The starting design was a 77-residue minibinder with three helices, paired with acylphosphatase from Methanolobus. It had no confidently predicted position on the target. All structures and outcomes here came from computation, and none was measured in the laboratory.

Target sequence: MQDVNTNAEAHASATILVSGRVQGVYFRKFTVDNATELGLTGFAKNLPDGRVEVVAEGKRADIEKLLGLLGEGPSHAAVKDLDVNWSSYSGKFTDFRIHR

Starting binder sequence: MKNKKLNFFQKIKNLIFLLKKLKIYGEEDIDLTPIFQSYFQLKDQAESKEEKKLKKIFLEQYFEVVEQREERNKKKQ

In silico complex, binder last:
Amino acid sequence: MQDVNTNAEAHASATILVSGRVQGVYFRKFTVDNATELGLTGFAKNLPDGRVEVVAEGKRADIEKLLGLLGEGPSHAAVKDLDVNWSSYSGKFTDFRIHR
Amino acid sequence: MKNKKLNFFQKIKNLIFLLKKLKIYGEEDIDLTPIFQSYFQLKDQAESKEEKKLKKIFLEQYFEVVEQREERNKKKQ
């Protein structure tokens, strides 16, 4: 069993603010599909300012993989920036969903 | 005030080099987020075929590092 000292194996939380042409291009569905396959929990939400907020919890390495996928986005998305804030794993999510 | 005009090539090559080192040494404690965010500061500057090729190489290296970390986690779990 591994404790929280190993960053890649540690469970973490990340709030990711995605800027660019990221709404109305299936970005949230893309995020949910990839995060679910990675075993992550959390949500993807369209913000009123045009960004997408992604909250992802799980193993740090899996969240790092999600970051790479979000940076590419689905084919019609154009990601300009990713603002990532790491925090402690909360454990409050049971799945990964689109937040309305 | 003698900065090189072609900072893009040097900066993205440095990021690629760092990722290659992380793959070789298996450094799991190094935060990939600043590396990926630095790439985002640069990616829209790439217009030529050569510049776009470096973007592709960066992404390939980034995903290889992440996949290496993911594989190591599965073996330990």
């Amino acid at each position: 069993m591994q404790d929280v000292n190993t960053n890649a194996e540690a469970h973490a939380s990340a709030t990711i603010l995605v800027s660019g042409r990221v709404q109305g291009v299936y970005f949230r569905k893309f995020t949910v599909d990839n995060a679910t396959e990675l075993g992550l929990t959390g949500f993807a939400k369209n913000l009123p300012d045009g960004r997408v907020e992604v909250v992802a919890e799980g193993k740090r390495a899996d969240i790092e993989k999600l970051l790479g996928l979000l940076g590419e986005g689905p084919s019609h998305a154009a990601v300009k920036d990713l603002d990532v804030n790491w925090s402690s794993y909360s454990g409050k999510f049971t799945d990964f969903r689109i937040h309305r | 005030m003698k900065n090189k005009k072609l900072n893009f090539f040097q900066k993205i090559k440095n990021l690629i080099f760092l990722l290659k080192k992380l793959k070789i040494y298996g450094e799991e404690d190094i935060d990939l987020t600043p590396i990926f965010q630095s790439y985002f500061q640069l990616k829209d500057q790439a217009e030529s075929k050569e510049e776009k090729k470096l973007k592709k190489i960066f992404l390939e290296q980034y995903f290889e590092v992440v996949e290496q970390r993911e594989e190591r986690n599965k073996k330990k779990q």

Each design was compared with the parent sequence, meaning the best binder found up to that point. Mutations always refer to binder residues.

## Design 1

Y62->N weakened predicted binding. It replaced a large aromatic side chain in helix 3 with a small polar amide. Neither version docked convincingly, so no contact could explain the difference, and the starting sequence remained the parent.

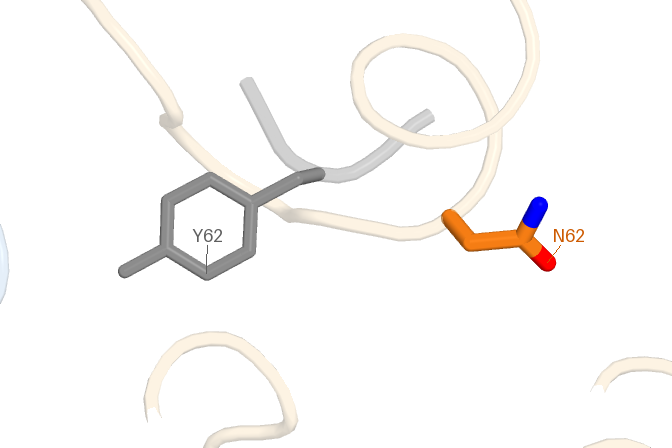
Y62->N, with the old binder laid onto the new pose and no target residue near enough to draw; close-ups show old side chains in gray, new ones in orange and target residues in blue. Each close-up shows one of several predicted models, with close polar atoms joined by dashes; the description keeps to bonds found in a majority of the models.

## Design 2

With Q41->R, predicted binding became much stronger. The binder now took up a defined pose, in which R41 on helix 2 formed a salt bridge with D81 on a target strand. Glutamine is neutral, whereas arginine places a positive charge at the end of a long side chain, and pairing that charge with the aspartate probably helped fix the helix in place. This design became the parent sequence.

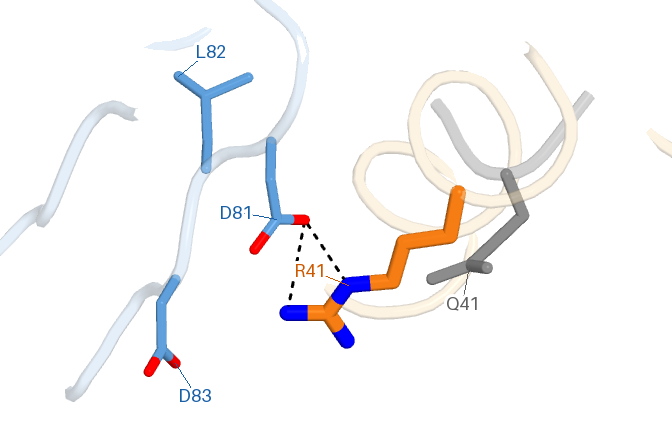
Q41->R beside target D81, L82 and D83.

## Design 3

R41->H + E67->K made predicted binding much weaker, and the defined pose was lost. Histidine is shorter than arginine and mostly uncharged, making it a poor substitute in the salt bridge to target D81. In helix 3, E67 had only grazed target K65, but a lysine there could have repelled it. Either mutation may have been responsible, and neither was kept.

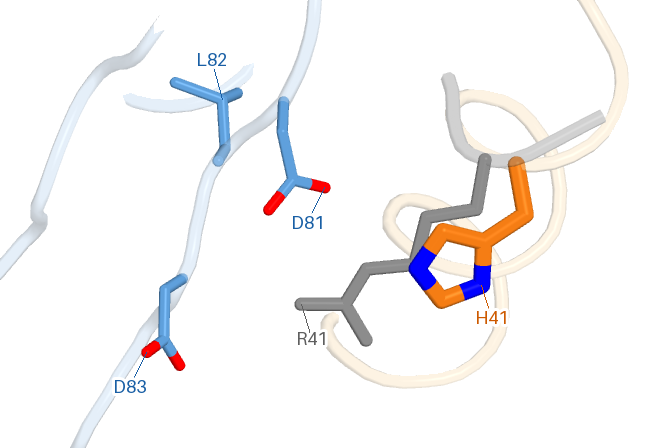
R41->H with target D81, L82 and D83.

## Design 4

Predicted binding was much weaker for D29->N + R41->Q. In a binder loop, N29 packed against target T6, which D29 had scarcely reached. Q41, however, held no consistent contact in place of the salt bridge to target D81. The wider interface also shifted: binder L32, F36 and K43 gained contacts, while K55, Y62 and E70 lost some. Since this design undid the earlier gain at position 41, the missing arginine was the likelier cause. The parent sequence was retained.

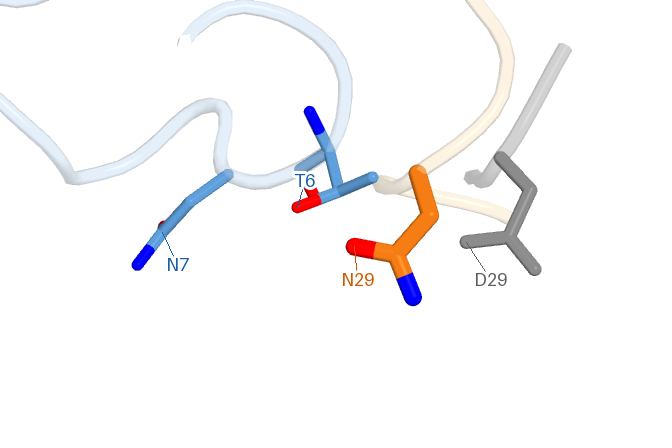
D29->N near target T6 and N7.

## Design 5

Q37->R + F40->V, both in helix 2, gave much stronger predicted binding. Q37 had hydrogen-bonded to the backbone of target L82 and packed on V84. R37 kept the hydrogen bond, packed on target L82 and D83, and formed salt bridges with D81 and D83, so its charge appeared well matched to this acidic strand.

F40 had rested on target G71, V79, K80 and L82, whereas the smaller V40 lay along V79, K80, D81 and L82. Less bulk may have let the helix settle against the strand. Consistent with such a shift, binder K43 gained a hydrogen bond to the backbone of target V79, F36 reached target G71, and T33 exchanged a hydrogen bond to target W86 for packing. Binder K55 lost its hydrogen bond to the backbone of target G71. The two mutations were not tested separately, and both entered the parent sequence.

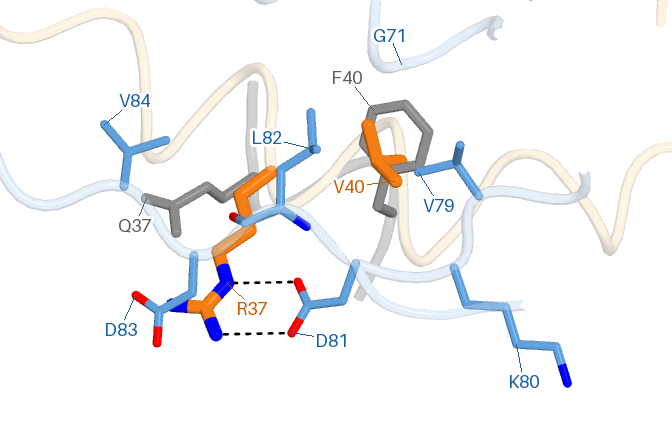
Q37->R + F40->V with target G71 and the stretch from V79 to V84.

## Design 6

E28->L + F36->I left predicted binding about the same. L28, in a loop, brushed target T6, where E28 had made no lasting contact. In helix 2, I36 kept the packing of F36 on target L67 and G68 but no longer reached G71 or L82, while binder V40 picked up G71. A smaller hydrophobic residue thus seemed adequate at position 36. The parent sequence did not change.

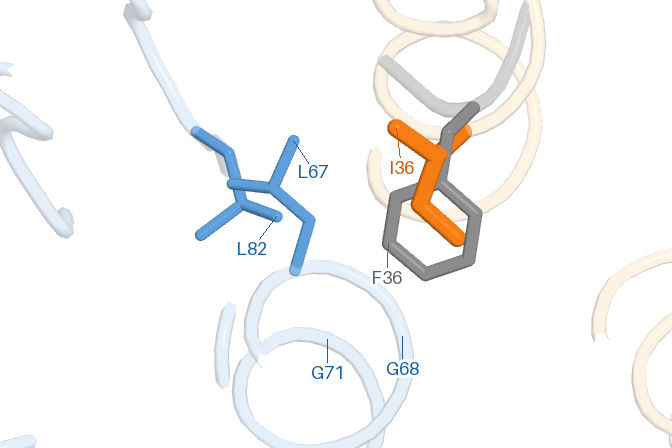
F36->I facing target L67, G68, G71 and L82.

## Design 7

D44->Y weakened predicted binding greatly. D44, in helix 2, had only skimmed target V79 and K80, whereas the tyrosine packed on both and on A78. However, binder V40 lost its contact with target K80, and the hydrogen bond from binder K43 moved from the backbone of target V79 to that of G71. Binder D31 also came close to the like-charged target E64. The ring may have gained its own contacts by displacing the helix, and it was not carried forward.

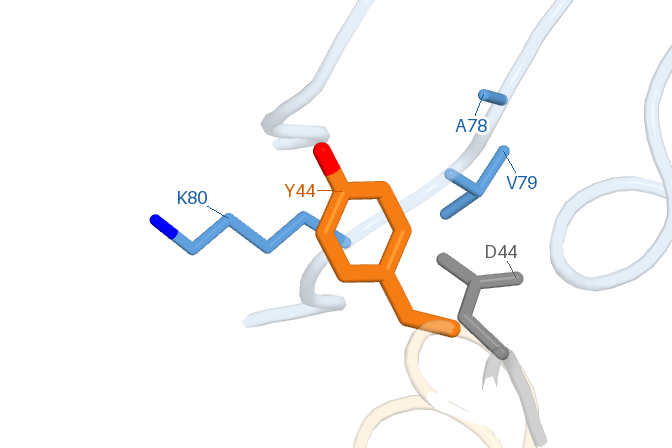
D44->Y against target A78, V79 and K80.

## Design 8

For F17->Y + D44->Y, predicted binding was again much weaker. Position 17, in helix 1, had no steady contact with the target as either residue. Y44 packed as in the previous design, with the same changes at binder D31, V40 and K43. Because D44->Y had caused a large loss alone, it was probably sufficient here too. Both mutations were dropped.

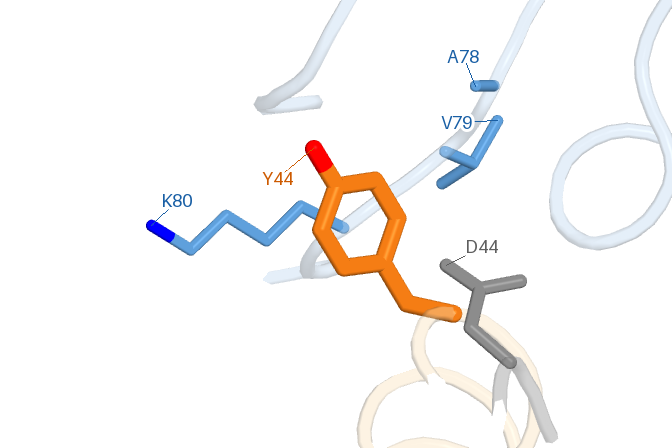
D44->Y alongside target A78, V79 and K80.

## Design 9

A large drop in predicted binding followed D31->M + V66->W, and the binder no longer docked with confidence. Methionine could not maintain the salt bridge from loop residue D31 to target R60. In helix 3, V66 had fitted against A61, E64 and K65 of a target helix, where tryptophan may have been too large. The effects of lost charge and added bulk could not be separated, and the parent sequence stood.

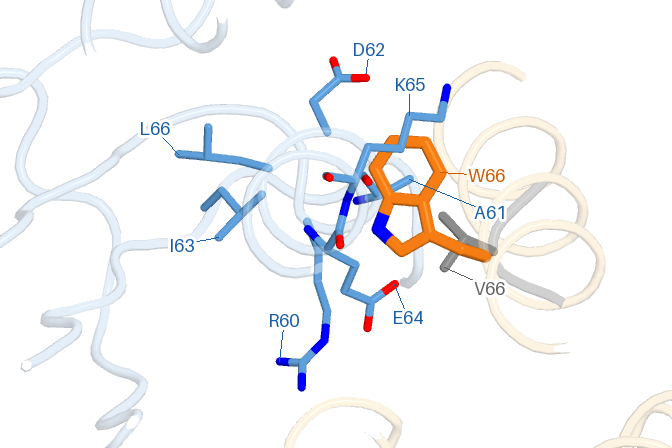
V66->W, with the variant laid onto the earlier design's pose, beside target residues R60 to L66.

## Design 10

R41->Q + F63->G resulted in much weaker predicted binding. Q41 hydrogen-bonded to target D81, but without the charge pairing of arginine. G63 gave up the packing of F63 on target K65, G68 and L69, and glycine also tends to destabilize a helix. A new salt bridge from binder R69 to target E64 evidently did not compensate. Both mutations plausibly contributed, and neither was retained.

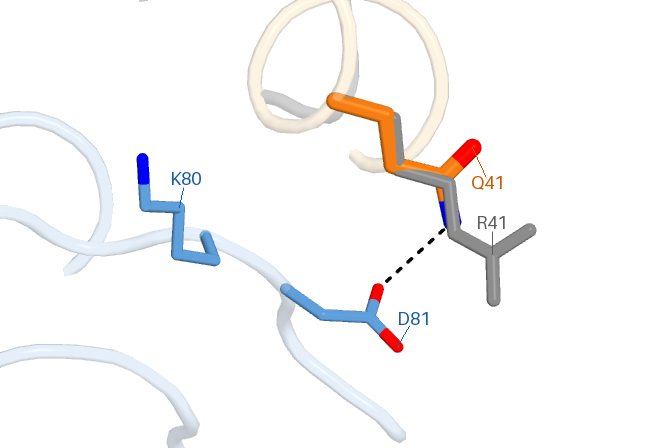
R41->Q with target K80 and D81.

## Design 11

L59->S made no appreciable difference to predicted binding. Neither leucine nor serine at this helix 3 position consistently touched the target, so the smaller side chain had no interface contact to lose. The parent sequence kept L59.

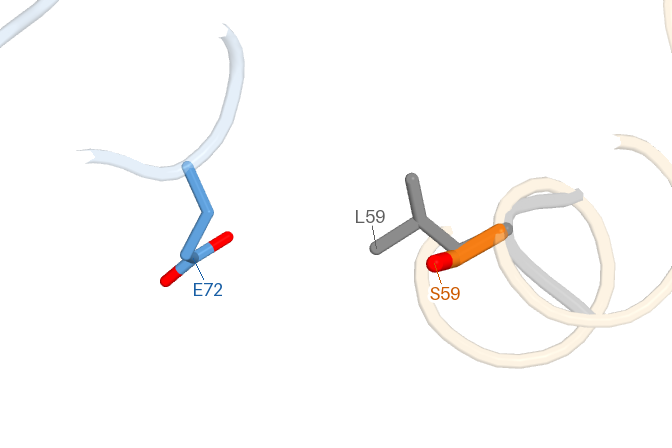
L59->S near target E72.

## Design 12

Predicted binding was essentially unchanged by Q68->E. This helix 3 position stayed clear of the target before and after, which probably explains why the added negative charge mattered little. The mutation was not adopted.

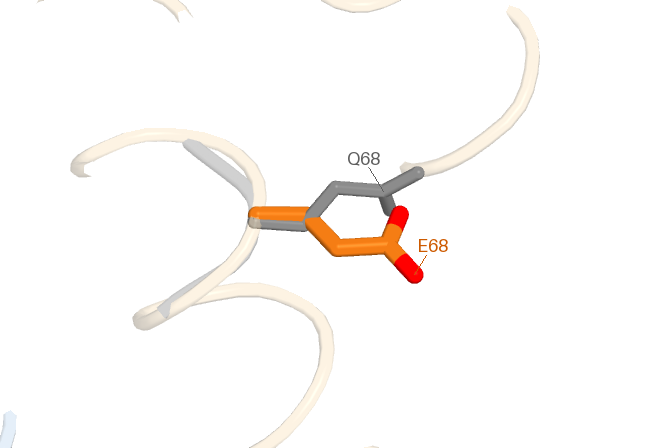
Q68->E, with no target residue close enough to draw.

## Design 13

L59->F led to much weaker predicted binding. Unlike leucine, the phenylalanine reached the target and packed on G68 and E72. The contacts alone did not explain the loss. Given that serine had been tolerated, one possibility was that the rigid ring crowded the target helix. The parent sequence was kept.

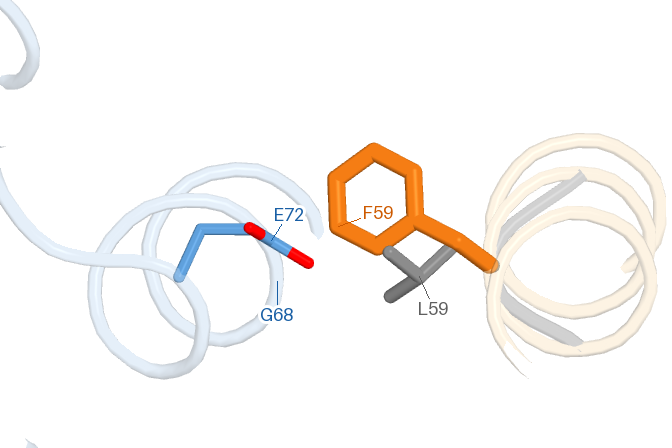
L59->F against target G68 and E72.

## Design 14

With D44->G + E70->S, predicted binding stayed near that of the parent sequence. G44 lost the marginal contacts of the aspartate. E70, in helix 3, had packed on target A61 and formed a salt bridge with K65, but it also lay near the like-charged target E9 and D62. S70 only grazed A61 and K65, while binder E67 took over the salt bridge. Lost attraction and relieved repulsion may have roughly cancelled. Neither mutation was carried forward.

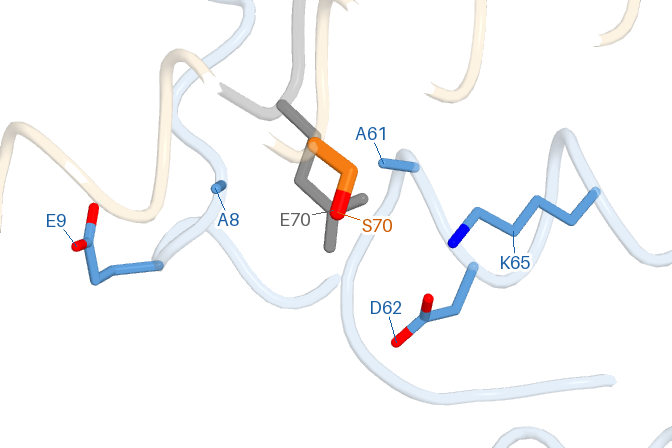
E70->S among target A8, E9, A61, D62 and K65.

## Design 15

N14->L had little effect on predicted binding. The position lay in helix 1, and neither the amide nor the hydrophobic leucine found a stable partner on the target. The parent sequence stayed as it was.

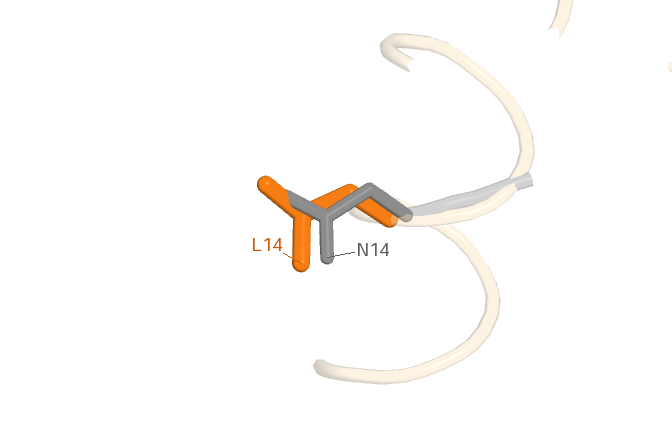
N14->L, with no target residue within drawing range.

## Design 16

Predicted binding became far weaker with E70->Y, and no reliable pose remained. The mutation removed the salt bridge to target K65, but so had the tolerated serine. The size of the tyrosine was therefore the likelier problem, in a charged site bordered by target E9, A61, D62 and K65. The mutation was discarded.

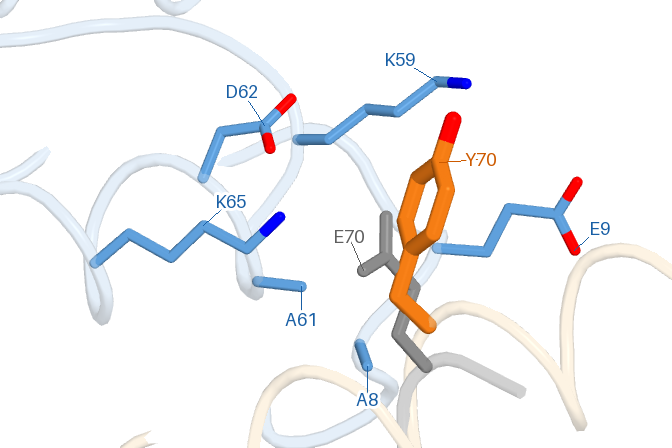
E70->Y with target A8, E9, K59, A61, D62 and K65.

## Design 17

Y39->Q + L59->R weakened predicted binding substantially. Position 39, in helix 2, made no steady target contact in either form. R59 gained a salt bridge with target E72, yet binder V40 lost its packing on target L82, and binder K43 lost its hydrogen bond to the backbone of target V79. As with phenylalanine, a larger residue at position 59 may have disturbed the fit, although a role for Y39->Q could not be excluded. The parent sequence was retained.

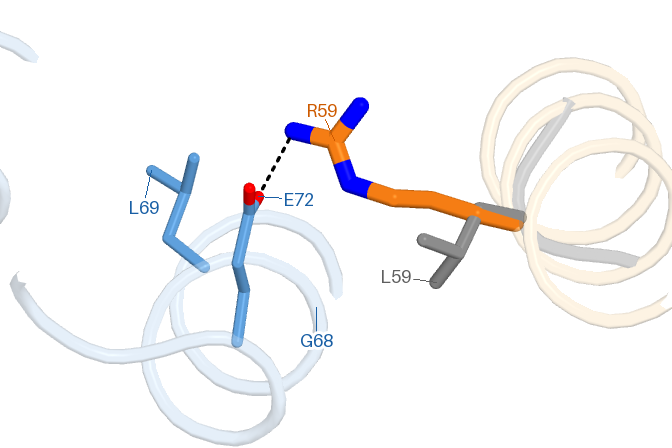
L59->R beside target G68, L69 and E72.

## Design 18

N3->F produced no clear change in predicted binding. This loop position near the binder's N terminus did not engage the target with either side chain. Binder F63 lost its contact with target L69 at no evident cost. The mutation was not kept.

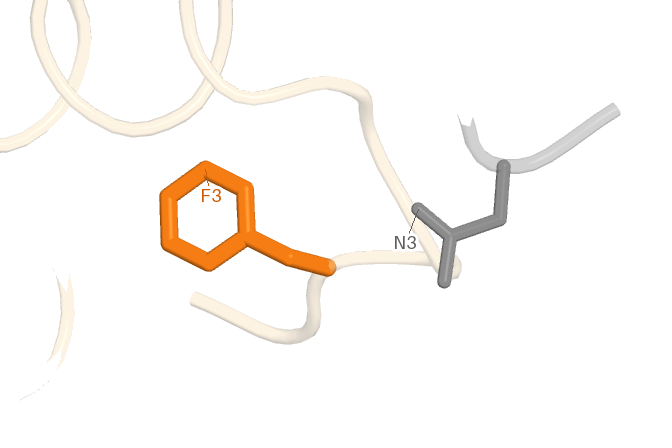
N3->F, with the old binder laid onto the new pose and no target residue close enough to draw.

## Final design and target preferences

Design 5 was the best overall, carrying Q37->R + F40->V + Q41->R relative to the start. Its interface was modelled with confidence, and its predicted binding was much stronger than that of the starting design.

Final binder sequence: MKNKKLNFFQKIKNLIFLLKKLKIYGEEDIDLTPIFRSYVRLKDQAESKEEKKLKKIFLEQYFEVVEQREERNKKKQ

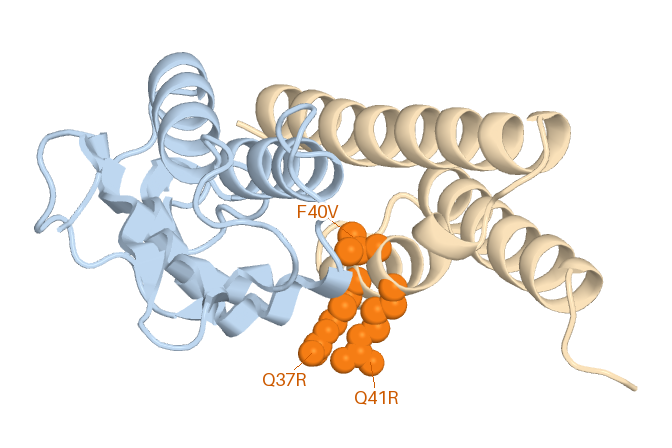
The whole final complex, with the target in pale blue, the binder in pale orange and side chains that differ from the start as orange spheres.

The predictions favored a binder that laid helix 2 along target residues V79 to V84, with positive charge facing D81 and D83. Arginine at binder position 41 had the clearest support, being the only mutation that helped when tested alone. Arginine at 37 and a compact valine at 40 were favored as a pair. Around them, binder T33 packed on target L67, V84 and W86, K43 hydrogen-bonded to the backbone of target V79, and position 36 accepted phenylalanine or isoleucine against target L67 and G68.

Binder helix 3 covered the target helix from A61 to L69 with aromatic Y62 and F63 and compact V66, while binder D31 paired with target R60. Designs that altered these residues had weaker predicted binding, although most carried a second mutation. At the periphery, binder N73 and K74 rested on target A8 and E9.

Mutations away from the interface, at binder positions 3, 14 and 68, brought no predicted gain. The predictions argued against removing the charge at 41 and against aromatic bulk at 44, 59, 70 and possibly 66. Small residues were tolerated at 44, 59 and 70, whereas larger ones were disfavored even when they added contacts.